How does a binder grip a surface where greasy side chains sit right beside charged ones? Covering the first sheds water profitably, but covering the second is costly unless each charge finds a partner. That is the problem posed by our target, a nuclear transport factor 2 family protein from Pseudomonadota.

Here is the target: MNEKPSTALNEALRSQISVADEQRVVALISGDRTALEGILSDELVYVHSSGREETKELYINRILEGMYDYRSFVTTRRELRVQGDLVLDNGDADIDIVVNGTMREIASRFLMVWRNEEGNWRLFRFHGVSIARETTSQ

And here is the starting binder, a nanobody: EVQLVESGGGLVQPGGSLRLSCVGSGRTLGNRAVGWYRQAPGQEPEFLARIKVEDRTFYADSVKGRFTISRDLAKSTVYLQMDYLKPEDTAVYYCNALVVAKVKFAWGQGTQVTVSS

This is the structural model for those sequences.
Amino acid sequence: MNEKPSTALNEALRSQISVADEQRVVALISGDRTALEGILSDELVYVHSSGREETKELYINRILEGMYDYRSFVTTRRELRVQGDLVLDNGDADIDIVVNGTMREIASRFLMVWRNEEGNWRLFRFHGVSIARETTSQ
Amino acid sequence: EVQLVESGGGLVQPGGSLRLSCVGSGRTLGNRAVGWYRQAPGQEPEFLARIKVEDRTFYADSVKGRFTISRDLAKSTVYLQMDYLKPEDTAVYYCNALVVAKVKFAWGQGTQVTVSS
């Protein structure tokens, strides 16, 4: 296995993942089938904070049918690690989404896995959990 | 970059109707998510409606049934038809469009709607 630990390489990779993730968020908010199909891996498994698990086709259909109406998805922390053709993307995001007509404001702690598929970064896995906002229940 | 101009605002009596227009210049609005928001003084902006890339429409509960968003691809224009207007609909109305290259909205300057007898 060849590793190339360099500042320039890490900056280029970080930029590529940032661009891919911005494309993903634009596609989510726009409800753009073609863009979604291009940025999501055919082997996607998407696990929502509720524990609901969806394949690529089901996830896209729920966005297009309006069950998921993304209003914003703002990543507030991101830490990247390279593992072969994968990039592990641990972070936090603030997600505003209407789910089946009900507005949800989710603080999410996520793992995204990006996979290089023939030169294109695609979302291979998403696993998110809701995190408590800054308060305690004391 | 797309520049947006809203028009069609004005003074209307309660129960009346207005149609707002959002016109894009420099670029078409046909392949973009375009939304309408309103803001009263001292308040945060309120989402009203959005038309998405495949012309699917989404509405806030507060306006569902009274407001209709639509798009005319030939004119690069998105409309907000507002019916059965109430005094609480008084606000500055803005359209926005999602920029393709990054997660950012382009906003128009706003058009005033005043509902008063």
């Amino acid at each position: 296995m060849n590793e190339k630990p360099s500042t320039a390489l890490n900056e280029a990779l970080r930029s590529q993942i940032s661009v891919a993730d911005e494309q993903r968020v634009v596609a989510l908010i726009s409800g753009d089938r073609t863009a979604l199909e291009g940025i999501l891996s055919d082997e996607l498994v998407y696990v929502h904070s509720s524990g609901r698990e969806e394949t690529k086709e089901l996830y896209i259909n729920r966005i297009l049918e309006g069950m998921y109406d993304y209003r914003s998805f703002v990543t507030t922390r991101r830490e990247l690690r390279v593992q072969g053709d994968l990039v592990l993307d641990n972070g936090d995001a603030d997600i505003d989404i209407v789910v089946n007509g009900t507005m949800r404001e989710i603080a999410s702690r996520f793992l995204m896995v990006w996979r290089n598929e023939e030169g294109n970064w695609r979302l291979f896995r998403f696993h998110g959990v809701s995190i408590a906002r800054e308060t305690t229940s004391q | 970059e797309v520049q947006l101009v809203e028009s069609g605002g004005g003074l209307v009596q309660p129960g009346g109707s207005l149609r707002l227009s959002c016109v894009g210049s420099g670029r078409t609005l046909g392949n973009r998510a375009v939304g309408w928001y309103r803001q009263a003084p001292g308040q945060e902006p309120e989402f009203l409606a959005r038309i998405k890339v495949e012309d699917r429409t989404f509405y806030a509960d507060s306006v569902k049934g009274r407001f209709t968003i639509s798009r005319d691809l030939a004119k690069s224009t998105v409309y907000l038809q507002m019916d059965y207007l109430k005094p609480e609909d008084t606000a500055v109305y803005y359209c926005n469009a999602l920029v393709v290259a990054k997660v950012k909205f382009a906003w128009g300057q706003g058009t005033q709607v005043t509902v008063s007898s």

We number residues sequentially along each chain, without an antibody numbering scheme. Every structure and binding effect we discuss is inferred by computation, and none has been observed.

On the target, Val26 and Ile29 offer hydrocarbon from a helix, with Glu22 and Asp32 nearby, while a strand presents Asp69 and Arg71. Each mutant is compared with the parent sequence, meaning the best design so far. Mutations always refer to the binder.

## Mutant 1: V53I/V100A/A101R

The binder's Val53, in CDR2, shares a backbone hydrogen bond with target Ser30 and packs against Ser30 and Asp32. In CDR3, Val100 and Ala101 only graze target Val26 and Glu22, respectively. Predicted binding is greatly reduced, and no reliable pose emerges. Added bulk at 53 or 101 may be hard to accommodate, but we cannot separate the three mutations.

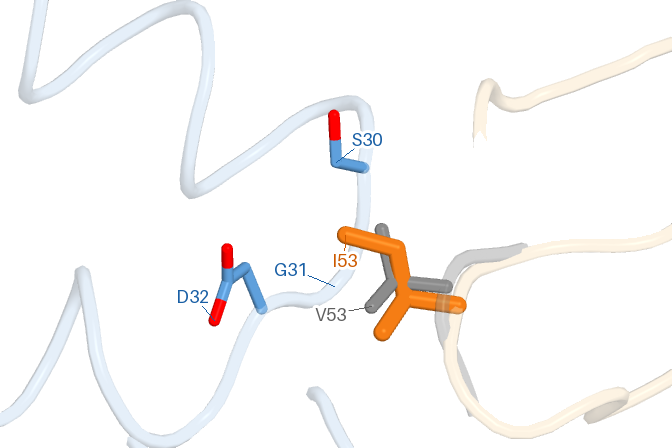
V53I beside target Ser30, Gly31 and Asp32, with the old side chain gray, the new one orange and target residues blue. The close-ups each come from a single predicted structure, whose polar contacts are dashed; the description keeps to bonds found in a majority of the models.

## Mutant 2: L98M

Leu98, in CDR3, rests on the target's Val26 and Ile29. With methionine, the design ranks far worse. Its placement is too uncertain for us to read contacts, but evidently being hydrophobic and similar in size is not enough here.

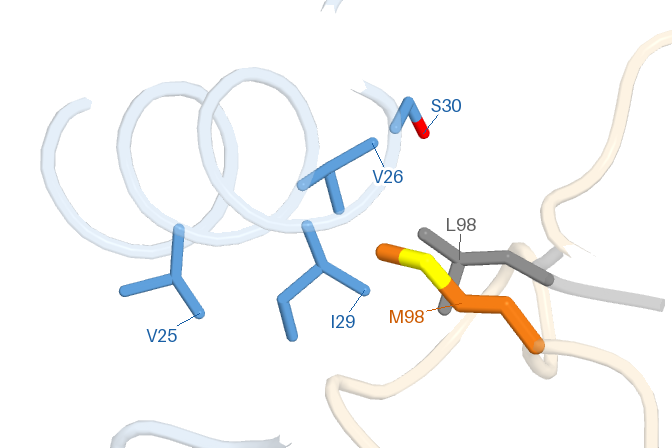
L98M with target Val25, Val26, Ile29 and Ser30.

## Mutant 3: E54G/R56I/V103I

In CDR2, Glu54 brushes target Arg33, and Arg56 packs on target Leu64 and hydrogen-bonds to its backbone. Val103, in CDR3, lies against target Glu22 and Val25. The mutant scores far below the parent sequence.

Gly54 has no lasting contact, and Ile56 keeps the packing but cannot make the hydrogen bond. Ile103 additionally reaches Val26, which the binder's Leu98 leaves. Several contacts form elsewhere, so the lost hydrogen bond or a looser glycine-containing loop may outweigh them.

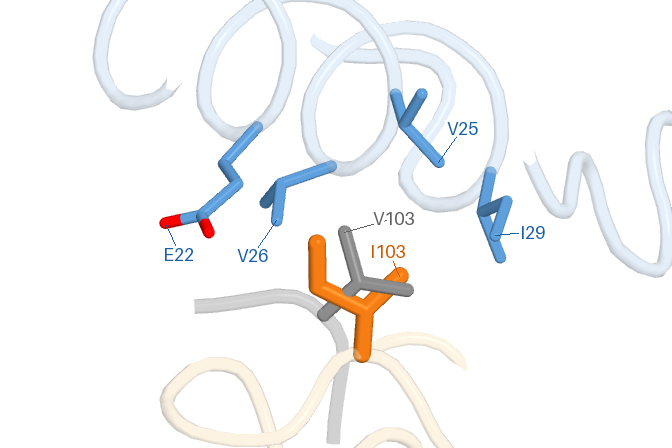
V103I with target Glu22, Val25, Val26 and Ile29.

## Mutant 4: E54N/F58T/V100P

Glu54 and Val100 make only glancing contacts, while Phe58, in CDR2, covers target Gly66 and Asp69. This combination is predicted to bind better, and it becomes the parent sequence.

Asn54 hydrogen-bonds to the backbone of target Leu64, and Thr58 to both Asp69 and Arg71. Pro100 still just skims Val26. The binder's Arg50 no longer sits close to the like charge of Arg71 and packs on Ile29, although Arg56 loses its packing on Leu64. A hydroxyl plausibly suits this charged strand better than a phenyl ring, but the gain belongs to the set.

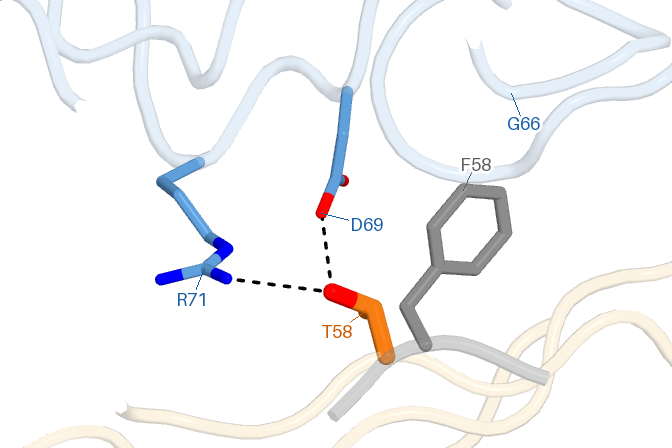
F58T with target Gly66, Asp69 and Arg71.

## Mutant 5: N54T/R56K/V103I

Asn54 bonds to the target backbone at Leu64. Arg56 now does so at Glu65, while lying against Glu65 and Gly66, and Val103 touches Glu22. These conservative-looking mutations are predicted to destabilize the complex severely, leaving no dependable pose. Backbone hydrogen bonds demand precise reach, which threonine and lysine may lack, though Ile103 could also contribute.

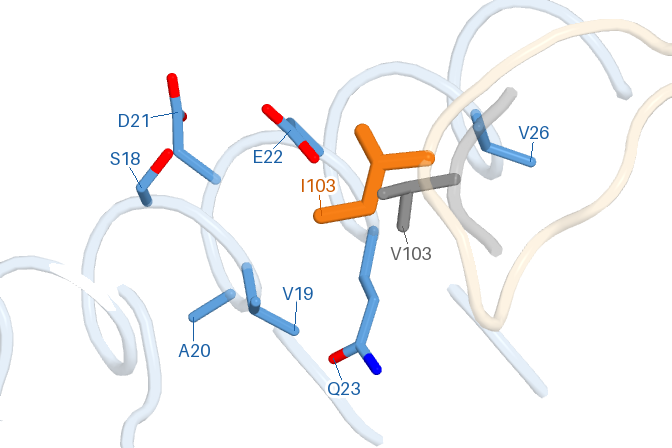
V103I laid onto the parent's pose, with target residues including Val19, Glu22, Gln23 and Val26.

## Mutant 6: T58N

Thr58 hydrogen-bonds to target Asp69 and Arg71 and packs on Asp69. The asparagine version ranks worse. It holds Asp69 but lets go of Arg71, and the binder's Arg50 and Lys52 lose their contacts with Ile29. Polarity alone seems insufficient: threonine's compact hydroxyl probably has the geometry to serve both charges.

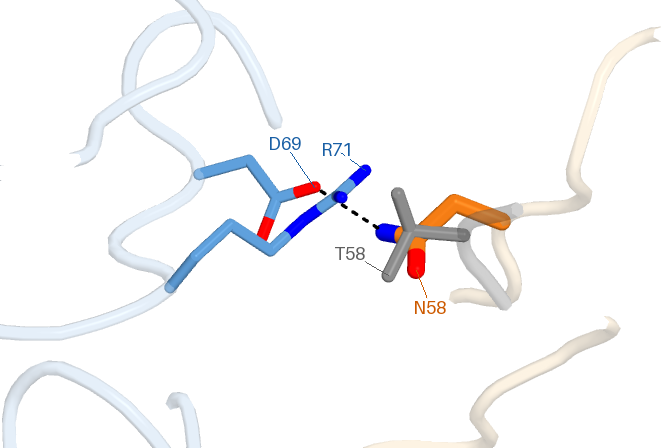
T58N with target Asp69 and Arg71.

## Mutant 7: K52L/N54R/Y59F

Lys52, in CDR2, forms a salt bridge with target Asp69, hydrogen-bonds to the Ile29 backbone and packs on Ser30. Asn54 bonds to the Leu64 backbone, and Tyr59 uses its own backbone to bond to target Arg71. Predicted binding is sharply reduced.

The nanobody adopts a different pose, with Leu52 against Ile29 and neither Arg54 nor Phe59 steadily engaged. Losing the lysine's charge is a reasonable suspect, though it is not tested alone.

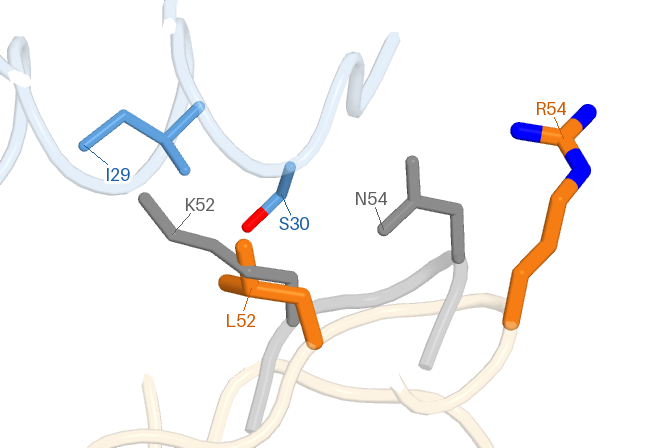
K52L and N54R with target Ile29 and Ser30, the old binder laid onto the new pose.

## Mutant 8: A33K/K52Q/V103N

Ala33, in CDR1, sits against target Ser30, Lys52 links the Ile29 backbone to Asp69, and Val103 contacts Glu22. The design scores far below its parent and has no trustworthy pose. Glutamine cannot form the salt bridge, and a lysine at 33 may crowd Ser30, but either explanation is conjecture.

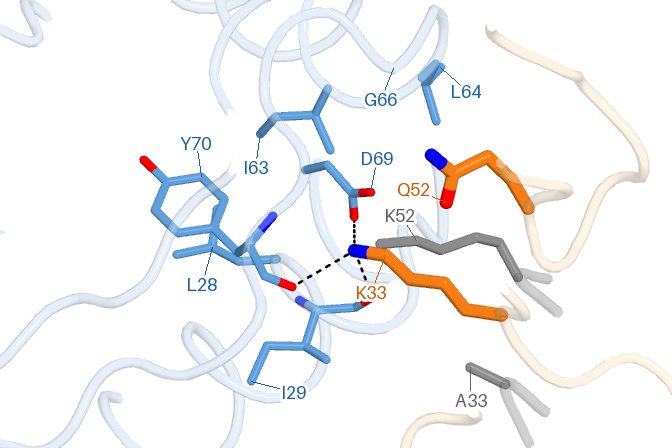
K52Q and A33K with target residues including Ile29, Leu64, Asp69 and Tyr70.

## Mutant 9: Y59A

Tyr59 meets target Arg71 through a backbone hydrogen bond. On removing the ring, predicted binding is essentially unchanged, and we keep the parent sequence. Ala59 only grazes Arg71, so neither the ring nor that bond appears to matter much.

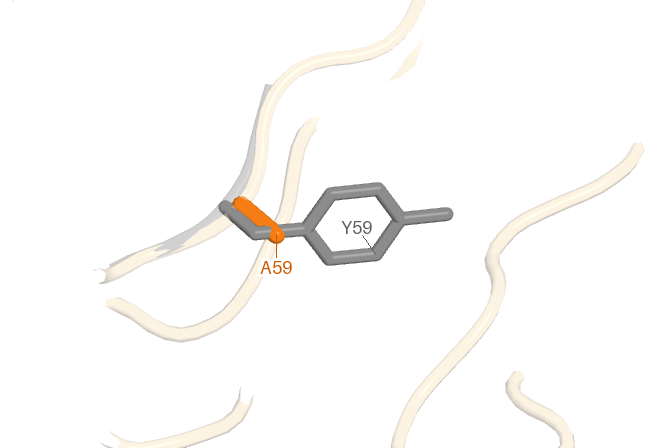
Y59A, with no target residue near enough to draw.

## Mutant 10: L98F

In the current parent, Leu98 packs against target Val26, Ile29 and Ser30. Phenylalanine is predicted to bind far worse. The model cannot settle on a pose, so we have no contacts to explain why.

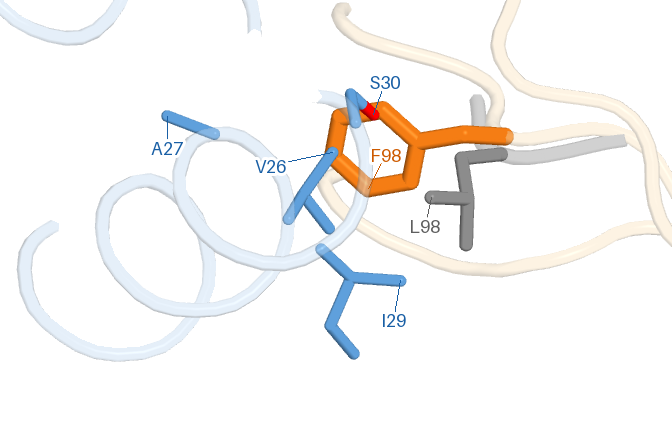
L98F laid onto the parent's pose, with target Val26, Ala27, Ile29 and Ser30.

## Mutant 11: L98Y

We start from the same leucine on the same three target residues. Tyrosine ranks better and is carried forward.

Tyr98 packs only on Val26, while the binder's Phe105 comes to rest on Val26 and Ile29. The benefit may therefore come from a rearranged CDR3. The contacts do not explain why one hydroxyl separates tyrosine so sharply from phenylalanine.

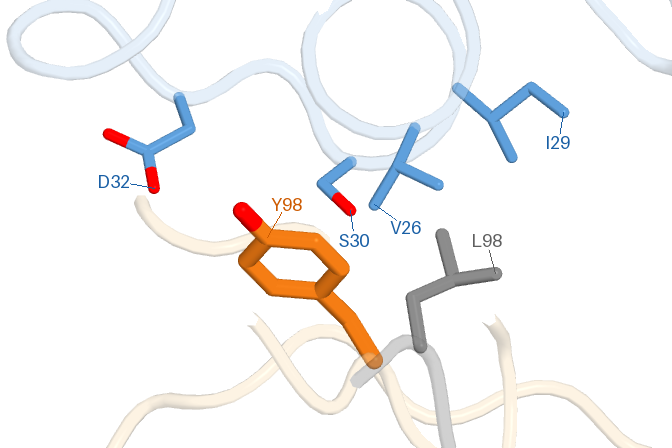
L98Y with target Val26, Ile29, Ser30 and Asp32.

## Mutant 12: N54L

Asn54 offers its amide to the backbone of target Leu64. Leucine, similar in size but nonpolar, is predicted to destabilize the complex.

Leu54 finds no steady partner, and the binder's Val53 loses its hold on Ser30 and Asp32. Tyr98 picks up both residues, apparently without making up the loss. This single mutation suggests that the amide helps seat CDR2.

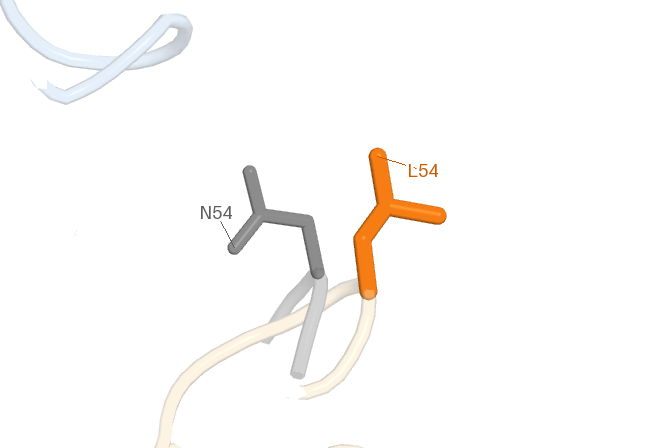
N54L, the old binder laid onto the new pose, with no target residue near enough to draw.

## Mutant 13: N54A/R56E/Y98S

Asn54 bonds to the target's Leu64 backbone, Arg56 lies along Glu65 and Gly66, and Tyr98 covers Val26. The mutant ranks far worse, without a credible pose. It removes an amide, puts a negative charge near Glu65 and shrinks a packing side chain, any of which could be costly.

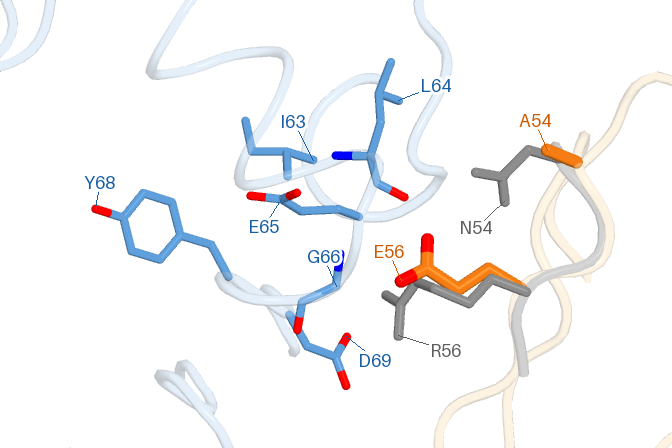
R56E and N54A laid onto the parent's pose, with target residues including Leu64, Glu65, Gly66 and Asp69.

## Mutant 14: Y98P

Tyr98 packs on target Val26. With proline in its place, predicted binding is improved, and we have a new parent sequence.

Pro98 retains the Val26 contact. Further along CDR3, the Ala101 backbone hydrogen-bonds to target Gln23 and Lys102 forms a salt bridge with Asp32, while Val103 leaves Glu22. Proline restricts the backbone, so it likely helps by shaping the loop and positioning these neighbors.

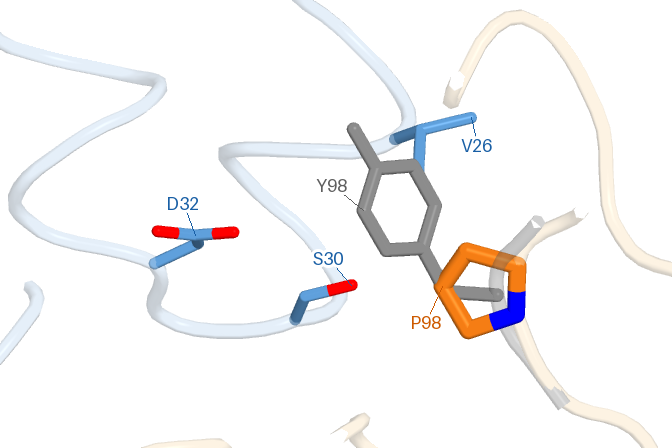
Y98P with target Val26, Ser30 and Asp32.

## Mutant 15: P98V/K102E/F105L

Pro98 touches target Val26, Lys102 pairs with Asp32, and Phe105 covers Val26 and Ile29. This mutant scores below the parent sequence.

Val98 reaches both Val26 and Ile29, but Leu105 has no stable contact, and Glu102 gives up the salt bridge and sits near the like charge of target Glu22. Hydrogen bonds from the binder's Lys52, Tyr59 and Ala101 also disappear. Charge reversal is a plausible cause, entangled with the other mutations.

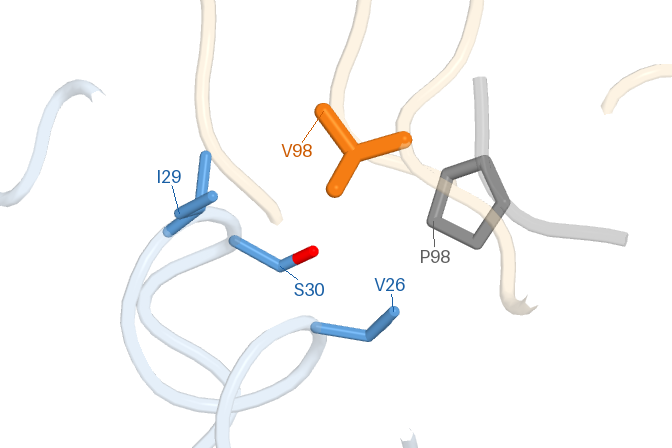
P98V with target Val26, Ile29 and Ser30.

## Mutant 16: A101S

Ala101 hydrogen-bonds to target Gln23 through its backbone. The serine mutant ranks about level with the parent sequence, which we retain. The bond persists, as we might expect when the side chain takes no part in it.

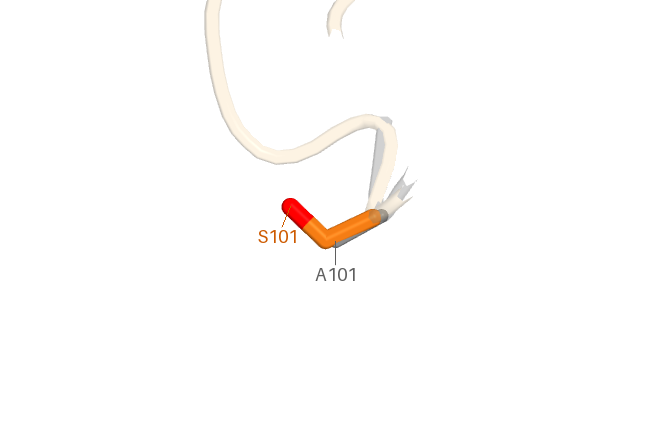
A101S, with no target residue near enough to draw.

## What this target wants

The best design is mutant 14, carrying E54N/F58T/L98P/V100P relative to the start. It ranks far better than the starting nanobody, and its interface is modelled with confidence.

Its sequence is: EVQLVESGGGLVQPGGSLRLSCVGSGRTLGNRAVGWYRQAPGQEPEFLARIKVNDRTTYADSVKGRFTISRDLAKSTVYLQMDYLKPEDTAVYYCNAPVPAKVKFAWGQGTQVTVSS

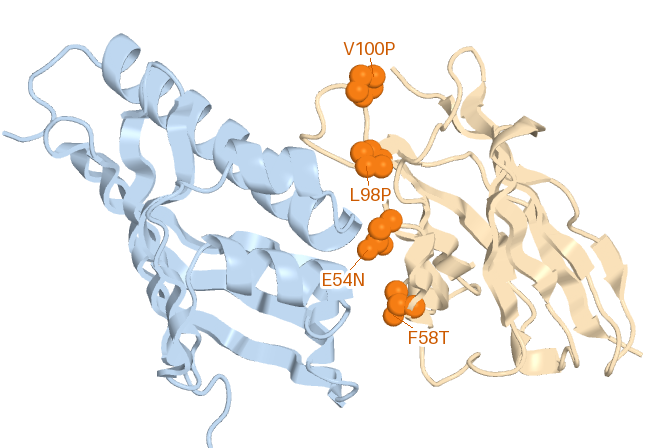
The whole final complex, with the target pale blue, the binder pale orange and side chains that differ from the start as orange spheres.

In CDR2, the predictions favor precisely placed polar groups: threonine at 58 for target Asp69 and Arg71, and asparagine at 54 for the Leu64 backbone. Single mutations support both. They also favor keeping Lys52 for Asp69, Val53 against Ser30 and Arg56 along the Leu64 to Gly66 stretch, although these were changed only in combinations.

In CDR3, they favor proline at 98, in a loop that lays Phe105 over target Val26 and Ile29 and brings Lys102 to Asp32. Pro100 is retained without separate evidence of benefit. Alanine at 59 and serine at 101 are tolerated, with no predicted gain.

The predictions argue against leucine at 54, asparagine at 58, and methionine or phenylalanine at 98. More tentatively, they argue against removing the positive charge at 52 or placing acidic side chains at 56 and 102, near the target's own carboxylates.